The starting design was a 64-residue minibinder of three helices, modelled against an SCP2 sterol-binding domain-containing protein from Streptomyces. All structures and binding changes described here came from computer prediction, and none was measured at the bench.

Target sequence: MDQIANGRIYVAIFSSPEAAEEIFGKLFGILRDDEEFTSRLRKHHMSVRLTQTDPDCRIYISADELVIGSAAPEQATITIRMSSDTAHALWLGKLMMPTAIATRKVRIQGKVARVLDLVPILRPAFDRYPDIAKQAGLPV

Starting binder sequence: NEEDEELERELRKELKKKFPDVSEEEYKILLKFAKILYKNDEDGETPKEIVEIVIKEFLWFLFR

Predicted starting complex, target first:
């Protein structure tokens, strides 16, 4: 809890990998429970592996499962890499995906056209993330 | 190269039609986004299909 250990506010957005896993696990849990999102993954036989860094947060989501952490499968039809700070900015709407990819803050490989079709149906997660982040004490 | 030129032609055509007021800076970002998507796409999407995706994403972020 370095943000309150000595009365100083440290600049890191996420205090630990465990904090990131809790926050993004809750967020991706919303998508896992959303029928429009999961049916789209099933229809197109899609799986997504997201590797976030600084701190580490590894996420795998398919139509049938969500796995967070070191057990997350490495292989998926789409792989995405970004920092956890970039993920935070994206989910807050402070960074737009075209800009993130153009500036190489997000690296994406695989069936990229299919995952970008998912962006419009991520609205339930976009709607909830600011409150999730605020409740966890993150800057919004 | 020839695919990059086709991406540019298709993107300028679609932006002129749908977003005539897009800035040169926005255009450069969208073109770079299109080139990266095309390079990393494993589904064999054509430049025209990639540009359609880019325009769809740009619309979504403008009007969400």
């Amino acid at each position: 809890m370095d943000q309150i250990a000595n009365g100083r506010i440290y600049v890191a957005i996420f205090s630990s990998p465990e904090a990131a896993e809790e926050i993004f696990g809750k967020l991706f849990g919303i998508l896992r429970d959303d029928e429009e999102f999961t049916s789209r993954l099933r229809k197109h036989h899609m799986s997504v592996r997201l590797t976030q860094t600084d701190p580490d947060c590894r996420i795998y989501i398919s139509a049938d499962e969500l796995v967070i952490g070191s057990a997350a499968p490495e292989q998926a039809t789409i792989t995405i890499r970004m920092s956890s700070d970039t993920a935070h900015a994206l989910w807050l709407g402070k960074l737009m995906m075209p800009t993130a990819i153009a500036t190489r803050k997000v690296r994406i490989q695989g069936k990229v056209a299919r995952v970008l079709d998912l962006v419009p149906i991520l609205r339930p997660a976009f709607d909830r993330y600011p409150d999730i982040a605020k409740q966890a004490g993150l800057p919004v | 190269n020839e695919e990059d030129e086709e991406l540019e032609r298709e993107l300028r055509k679609e932006l002129k039609k749908k977003f005539p007021d897009v800035s040169e800076e926005e255009y450069k970002i969208l073109l770079k986004f299109a080139k990266i998507l095309y390079k990393n796409d494993e589904d064999g999407e054509t430049p025209k299909e990639i540009v359609e995706i880019v325009i769809k994403e740009f619309l979504w972020f403008l009007f969400r």

The binder faced the target with its second and third helices and the loop between them. Throughout, residues numbered up to 64 are the binder's, and higher numbers are the target's. On helix 2, Phe33, Ile36 and Leu37 covered a hydrophobic patch formed by the target's Pro98, Ile101, Ala102, Val112 and Leu116. The acidic loop ran alongside Gly110 to Arg114, with Asp43 and Glu45 forming salt bridges to Arg114. On helix 3, Trp60 lay against Val119, Pro120 and Phe126, while Phe61 met Met96, Met97, Pro98 and Val119.

The first mutant, F33H, was predicted to be severely damaging. Phe33 had rested on the target's Pro98, Ile101 and Leu116, and with histidine there the binder could not be placed with confidence. Histidine keeps a flat ring but is smaller and more polar, and these nonpolar side chains probably offered its nitrogens nothing in exchange for the water lost on burial.

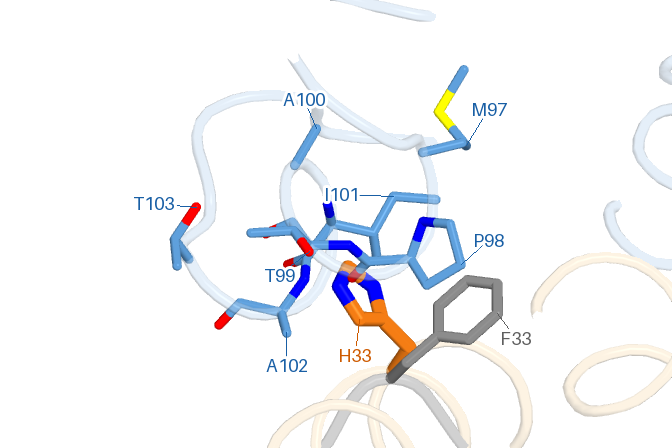
F33H laid onto the earlier design's pose near target Pro98, Ile101 and Ala102, with the old side chain in gray, the new one in orange and target residues in blue. Each close-up shows one of several predicted models, with close polar atoms joined by dashes; the text goes by what most predictions agree on, which may be fewer bonds.

W60Y, on helix 3, was predicted to be tolerated, with no real gain, so the starting design remained the current lead. Tyrosine kept the packing on the target's Val119 and Pro120 but did not reach Phe126, and the binder's Asp43 also stopped packing on Lys111. A smaller aromatic ring apparently covered the part of this surface that mattered most.

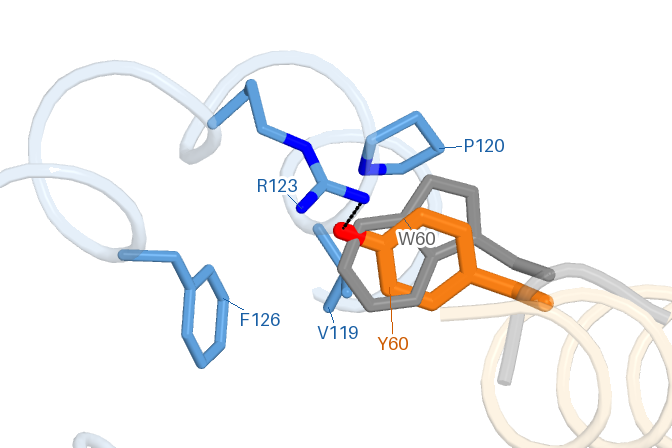
W60Y beside target Val119, Pro120, Arg123 and Phe126.

The prediction for I29S was that it would be damaging. Ile29, on helix 2, had only grazed the target's Pro98, Thr99 and Ala102, yet the serine mutant had no reliable placement. Such light contacts do not explain the loss well. Isoleucine may have sheltered the edge of the hydrophobic patch or supported the binder's own fold.

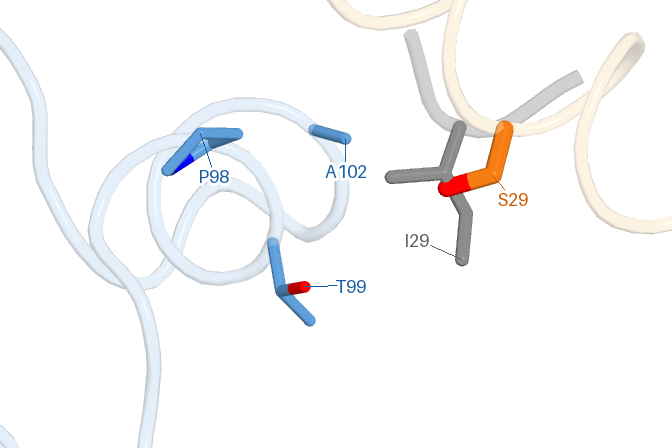
I29S with target Pro98, Thr99 and Ala102.

K32R was predicted to be tolerated, making little difference, and was not kept. Like lysine, arginine at this helix 2 position leaned on the target's Ala102, although its positive charge came close to that of Arg104. The aliphatic stem common to both residues probably preserved the contact, and any repulsion had no evident net cost.

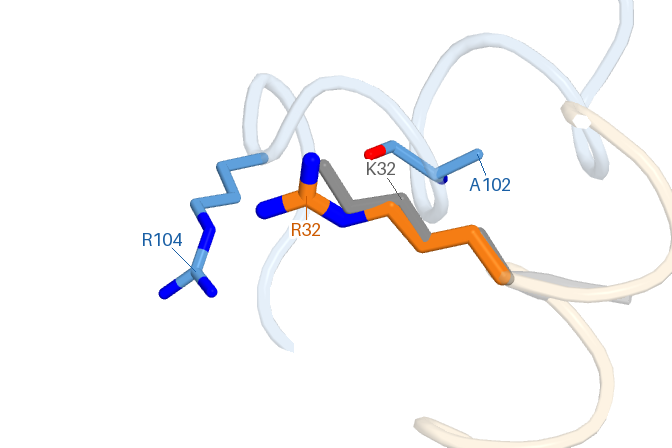
K32R next to target Ala102 and Arg104.

Combining K32Q, I36Y and L37N on helix 2 was predicted to be highly damaging. In the current lead, Lys32 and Ile36 had both touched the target's Ala102, Ile36 had also met Ile101, and Leu37 had covered Val112 and Leu116. No dependable complex emerged for the mutant. Crowding by tyrosine and burial of a polar asparagine were both plausible causes, but the substitutions could not be judged separately.

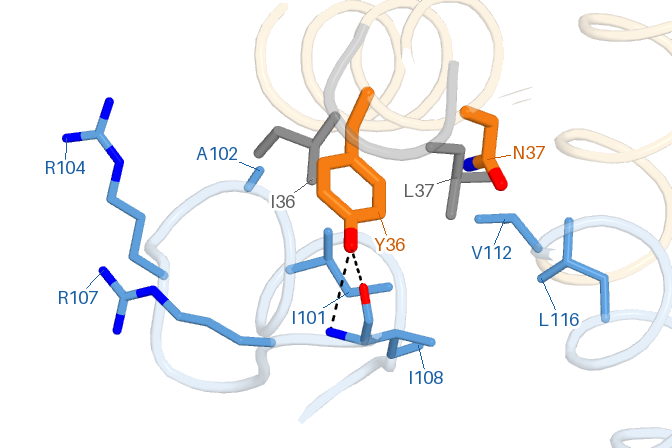
I36Y and L37N among target Ile101, Ala102, Ile108, Val112 and Leu116.

L37Y, made alone, was also predicted to be severely damaging. Leucine had fitted against the target's Val112 and Leu116, whereas tyrosine left the binder's position uncertain. The likely reading was that the space suited a compact aliphatic side chain and could not take a long, rigid ring ending in a hydroxyl.

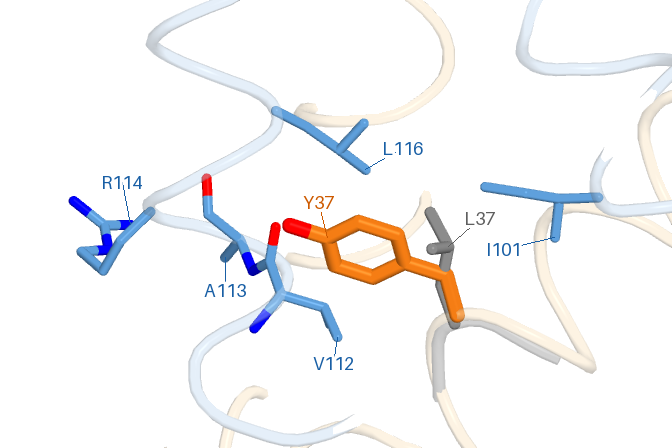
L37Y laid onto the earlier design's pose, with target Ile101, Val112 and Leu116.

A mutant carrying K32W, K56I and E57K came out as strongly damaging in the prediction, with no trustworthy binding arrangement. It put a bulky ring where Lys32 had met the target's Ala102 and removed the lysine that had paired with Asp117. It also reversed the charge of Glu57, which had lain against Leu116 and Val119. Any of these changes could have contributed.

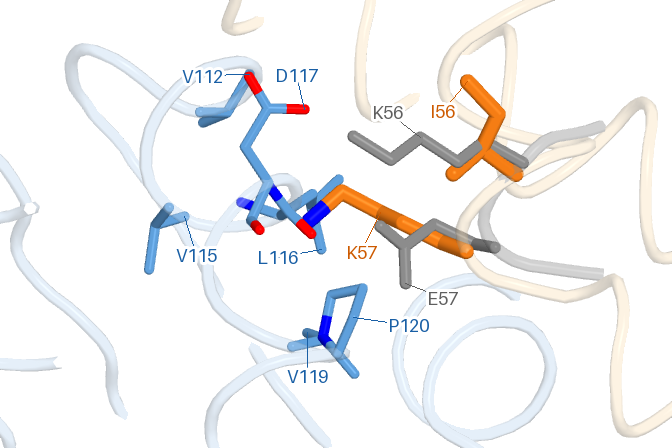
K56I and E57K laid onto the earlier design's pose, near target Leu116, Asp117 and Val119.

R64L, at the binder's C-terminus, was predicted to be advantageous and became the current lead. Arginine had brushed the target's Gly93, Met96, Arg123 and Phe126, while leucine only skimmed Arg123. Elsewhere, Phe33 lost its contact with Leu116. No new packing accounted for the gain, though removing a positive charge near Arg123 may have helped.

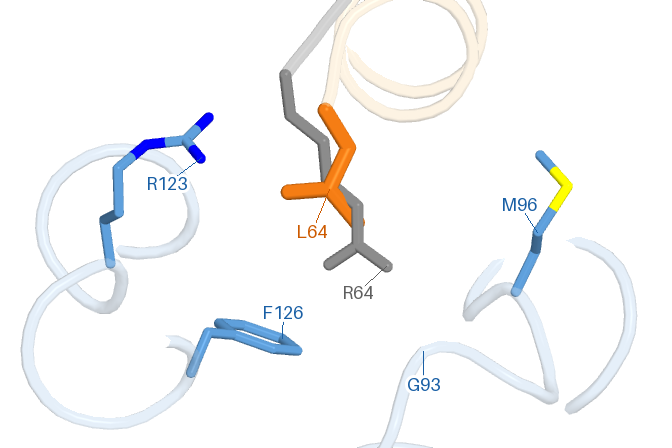
R64L with target Gly93, Met96, Arg123 and Phe126.

Added to that lead, R12K, E45T and I53V were together predicted to be advantageous, and all were carried forward. Position 12, on helix 1, had no lasting contact with the target as either residue. In the loop, Glu45 had been packing on Ala113, which threonine touched only lightly, and on helix 3 Val53 kept isoleucine's contacts with Ala113 and Leu116. The clearer change lay nearby, where the binder's Asn40 and Asp41 gained hydrogen bonds to the backbones of Ile108 and Val112, respectively. Smaller side chains may have let the loop settle, although no single substitution could be credited.

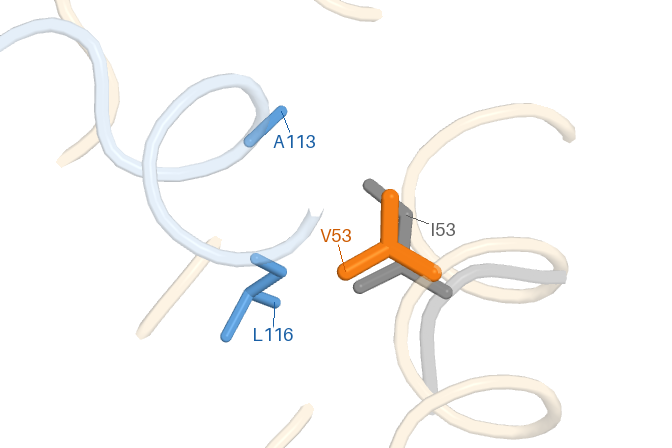
I53V beside target Ala113 and Leu116.

N40L was predicted to be very damaging. Asn40, at the end of helix 2, had hydrogen-bonded to the backbone of the target's Ile108, rested on Gln109 and made a main-chain hydrogen bond with Gly110. The leucine mutant could not be positioned reliably. A leucine side chain cannot form hydrogen bonds, so it probably left the edge of the target's strand without a polar partner.

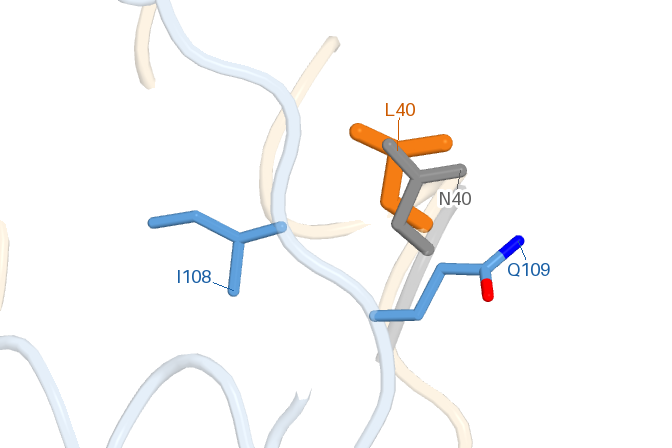
N40L next to target Ile108 and Gln109.

For I29Y, D41V and D43Q together, the predicted effect was again severely damaging, and the binding mode was left unresolved. Asp41 had packed on the target's Val112 and bonded to its backbone, while Asp43 had lain on Lys111 and paired with Arg114. Removing both carboxylates from beside a basic stretch was a plausible cause. The larger ring at position 29, where isoleucine had only grazed the target, could also have played a part.

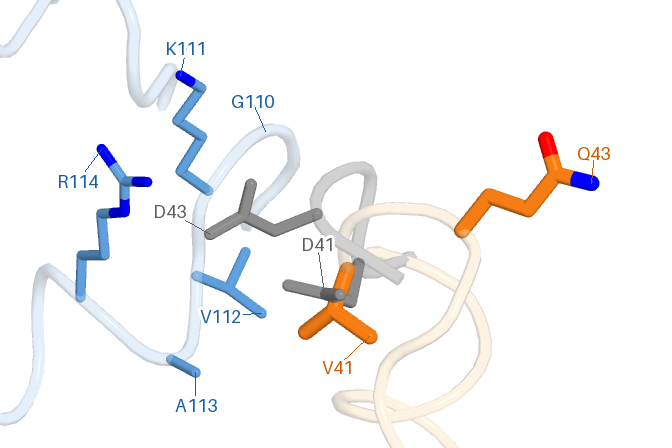
D41V and D43Q laid onto the earlier design's pose, with target Lys111, Val112 and Arg114.

L62K, on helix 3, was predicted to be advantageous and joined the current lead. Leucine and lysine alike made only glancing contact with the target's Met96, so the interface did not explain the result. Lysine may simply have been better suited to a partly exposed position on an acidic binder.

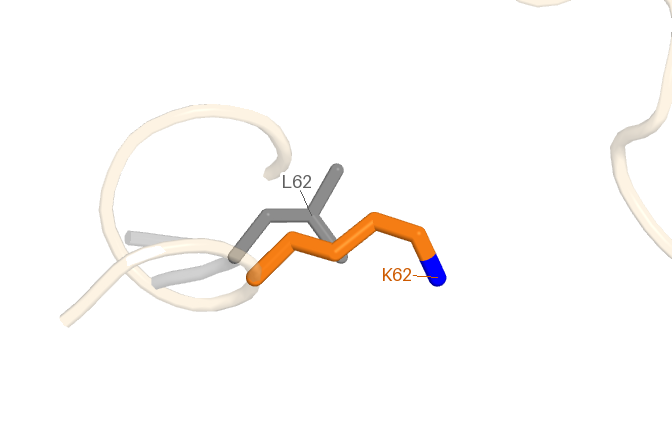
L62K, with no target residue close enough to be drawn.

The substitution N40A was predicted to be highly damaging. Alanine lost the hydrogen bond to the backbone of the target's Ile108 and made only faint contact with Gly110 and Val112. Since a small nonpolar residue had now fared badly as well as a large one, the missing hydrogen bond was a better explanation than bulk alone.

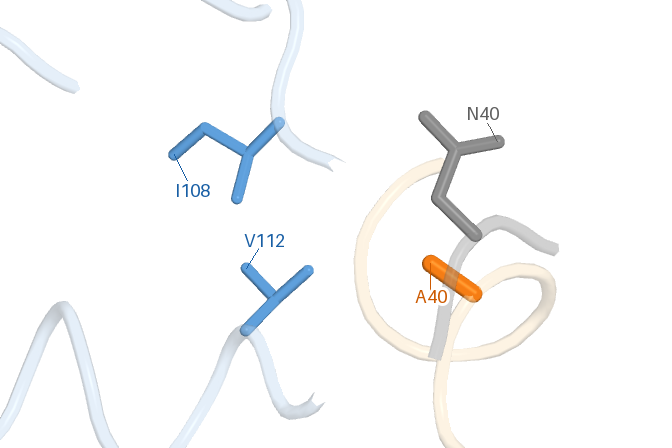
N40A with target Ile108 and Val112.

E57I gave a mutant that was predicted to be advantageous, and it took over as the current lead. Glutamate had lain against the target's Leu116 and Val119, whereas isoleucine packed on Pro98 and Val115. The surrounding contacts shifted too. The binder's Leu30 gained packing on Pro98, Thr45 on Ala113 and Lys56 on Leu116, while Leu37 left Leu116 and Phe61 left Pro98 and Val119. Replacing a charge with a hydrophobic group in such nonpolar surroundings probably made the interface less costly to bury.

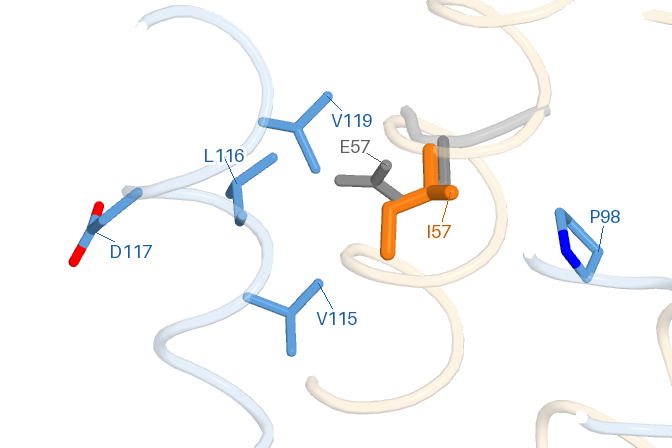
E57I among target Pro98, Val115, Leu116 and Val119.

N40S, E42D and F61M were predicted to be advantageous as a set and were all retained. Ser40 preserved the hydrogen bond to the target's Ile108 backbone and made a main-chain bond with Gly110, though it no longer packed on Gln109. Asp42 kept glutamate's contacts with Gly110 and added a salt bridge to Lys111, which Asp43 now paired with as well. Met61 stayed on Met96 and exchanged Met97 and Phe126 for Pro98. Meanwhile, Ile57 lost contact with Val115, and Trp60 with Arg123. Better charge pairing may have outweighed those losses, but each substitution's share remained unknown.

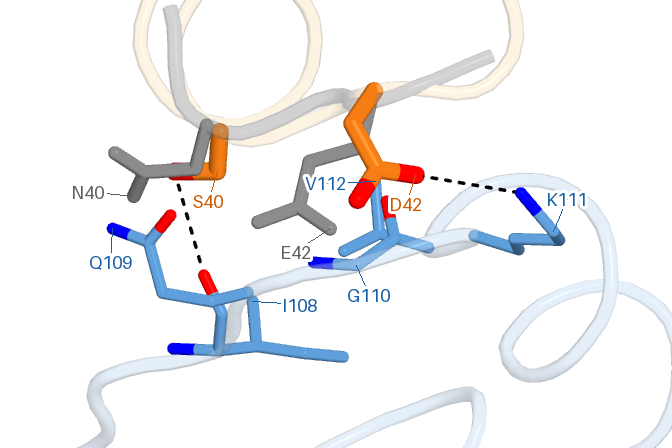
N40S and E42D along target Ile108, Gln109, Gly110, Lys111 and Val112.

L30R, I36P and I57V, introduced together, were predicted to be severely damaging. Leu30 and Ile57 had both packed on the target's Pro98, and Ile36 on Ile101, Ala102 and Arg104. The mutant yielded no convincing complex. Proline could have disrupted helix 2, arginine brought charge to a nonpolar contact, and valine had less reach, but their effects were not separated.

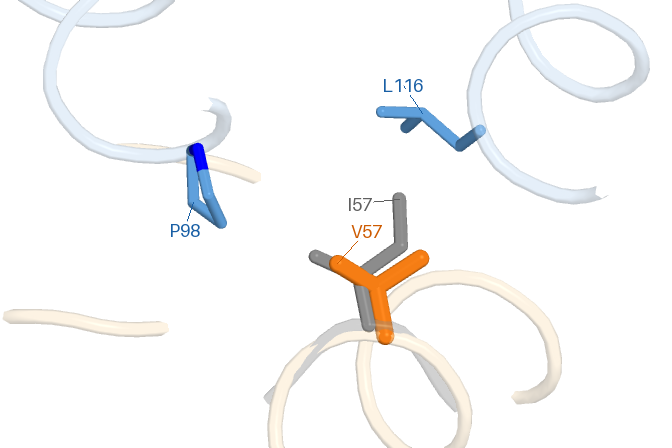
I57V near target Pro98 and Leu116.

D41T was predicted to be damaging and was not adopted. Aspartate had packed on the target's Val112 and hydrogen-bonded to its backbone, while threonine bonded to the backbone of Gly110 instead. The salt bridges from Asp42 to Lys111 and from Asp43 to Lys111 and Arg114 also disappeared. This suggested that Asp41 held the loop in a shape that let its neighbors reach their partners.

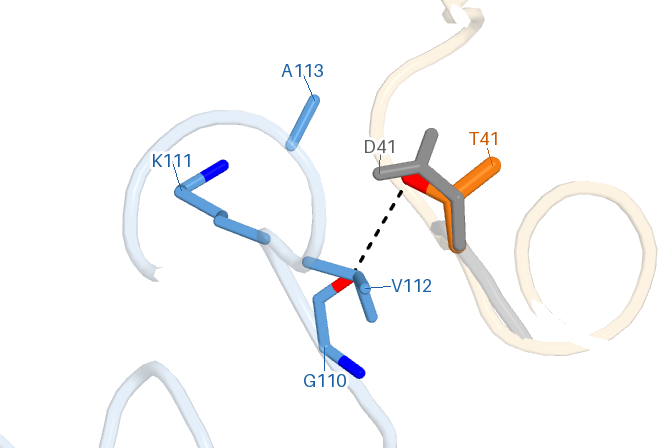
D41T beside target Gly110, Lys111, Val112 and Ala113.

The best design overall carried R12K, N40S, E42D, E45T, I53V, E57I, F61M, L62K and R64L. Its predicted binding was far better than that of the starting design, and its interface was modelled with confidence.

Final binder sequence: NEEDEELERELKKELKKKFPDVSEEEYKILLKFAKILYKSDDDGTTPKEIVEVVIKIFLWMKFL

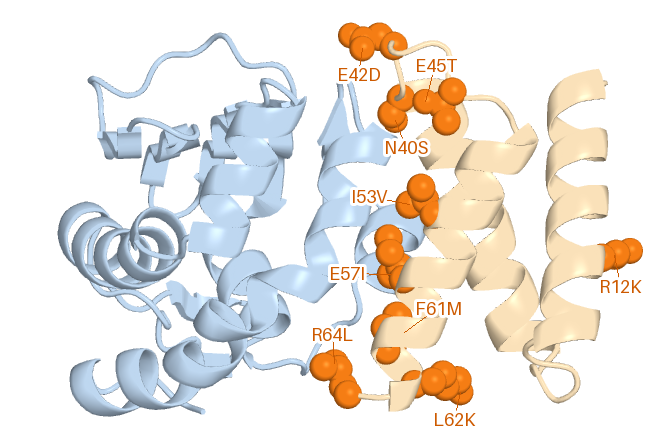
The whole final complex, with the target in pale blue, the binder in pale orange and the side chains that differ from the start as orange spheres.

The predictions favored a binder that laid hydrophobic side chains over the target's Pro98, Ile101, Ala102 and Val112. On helix 2, single substitutions supported keeping Ile29, Phe33 and Leu37, with Leu30 and Ile36 packing alongside. On helix 3, isoleucine was preferred to glutamate at 57, and either tryptophan or tyrosine served at 60 against Val119 and Pro120. Val53 and Met61 covered Ala113 and Met96, though each arrived only in combination. At the fringe, Lys62 and Leu64 were favored for reasons the contacts left unclear.

Along the target's Ile108 to Arg114, the predictions favored polar chemistry: asparagine or serine at 40 to bond with the Ile108 backbone, aspartate at 41 to bond with the Val112 backbone, and acidic residues at 42 and 43 facing Lys111 and Arg114. They argued against nonpolar residues at 40, replacing the aspartate at 41, polar residues at 29 or 33, and a bulky ring at 37.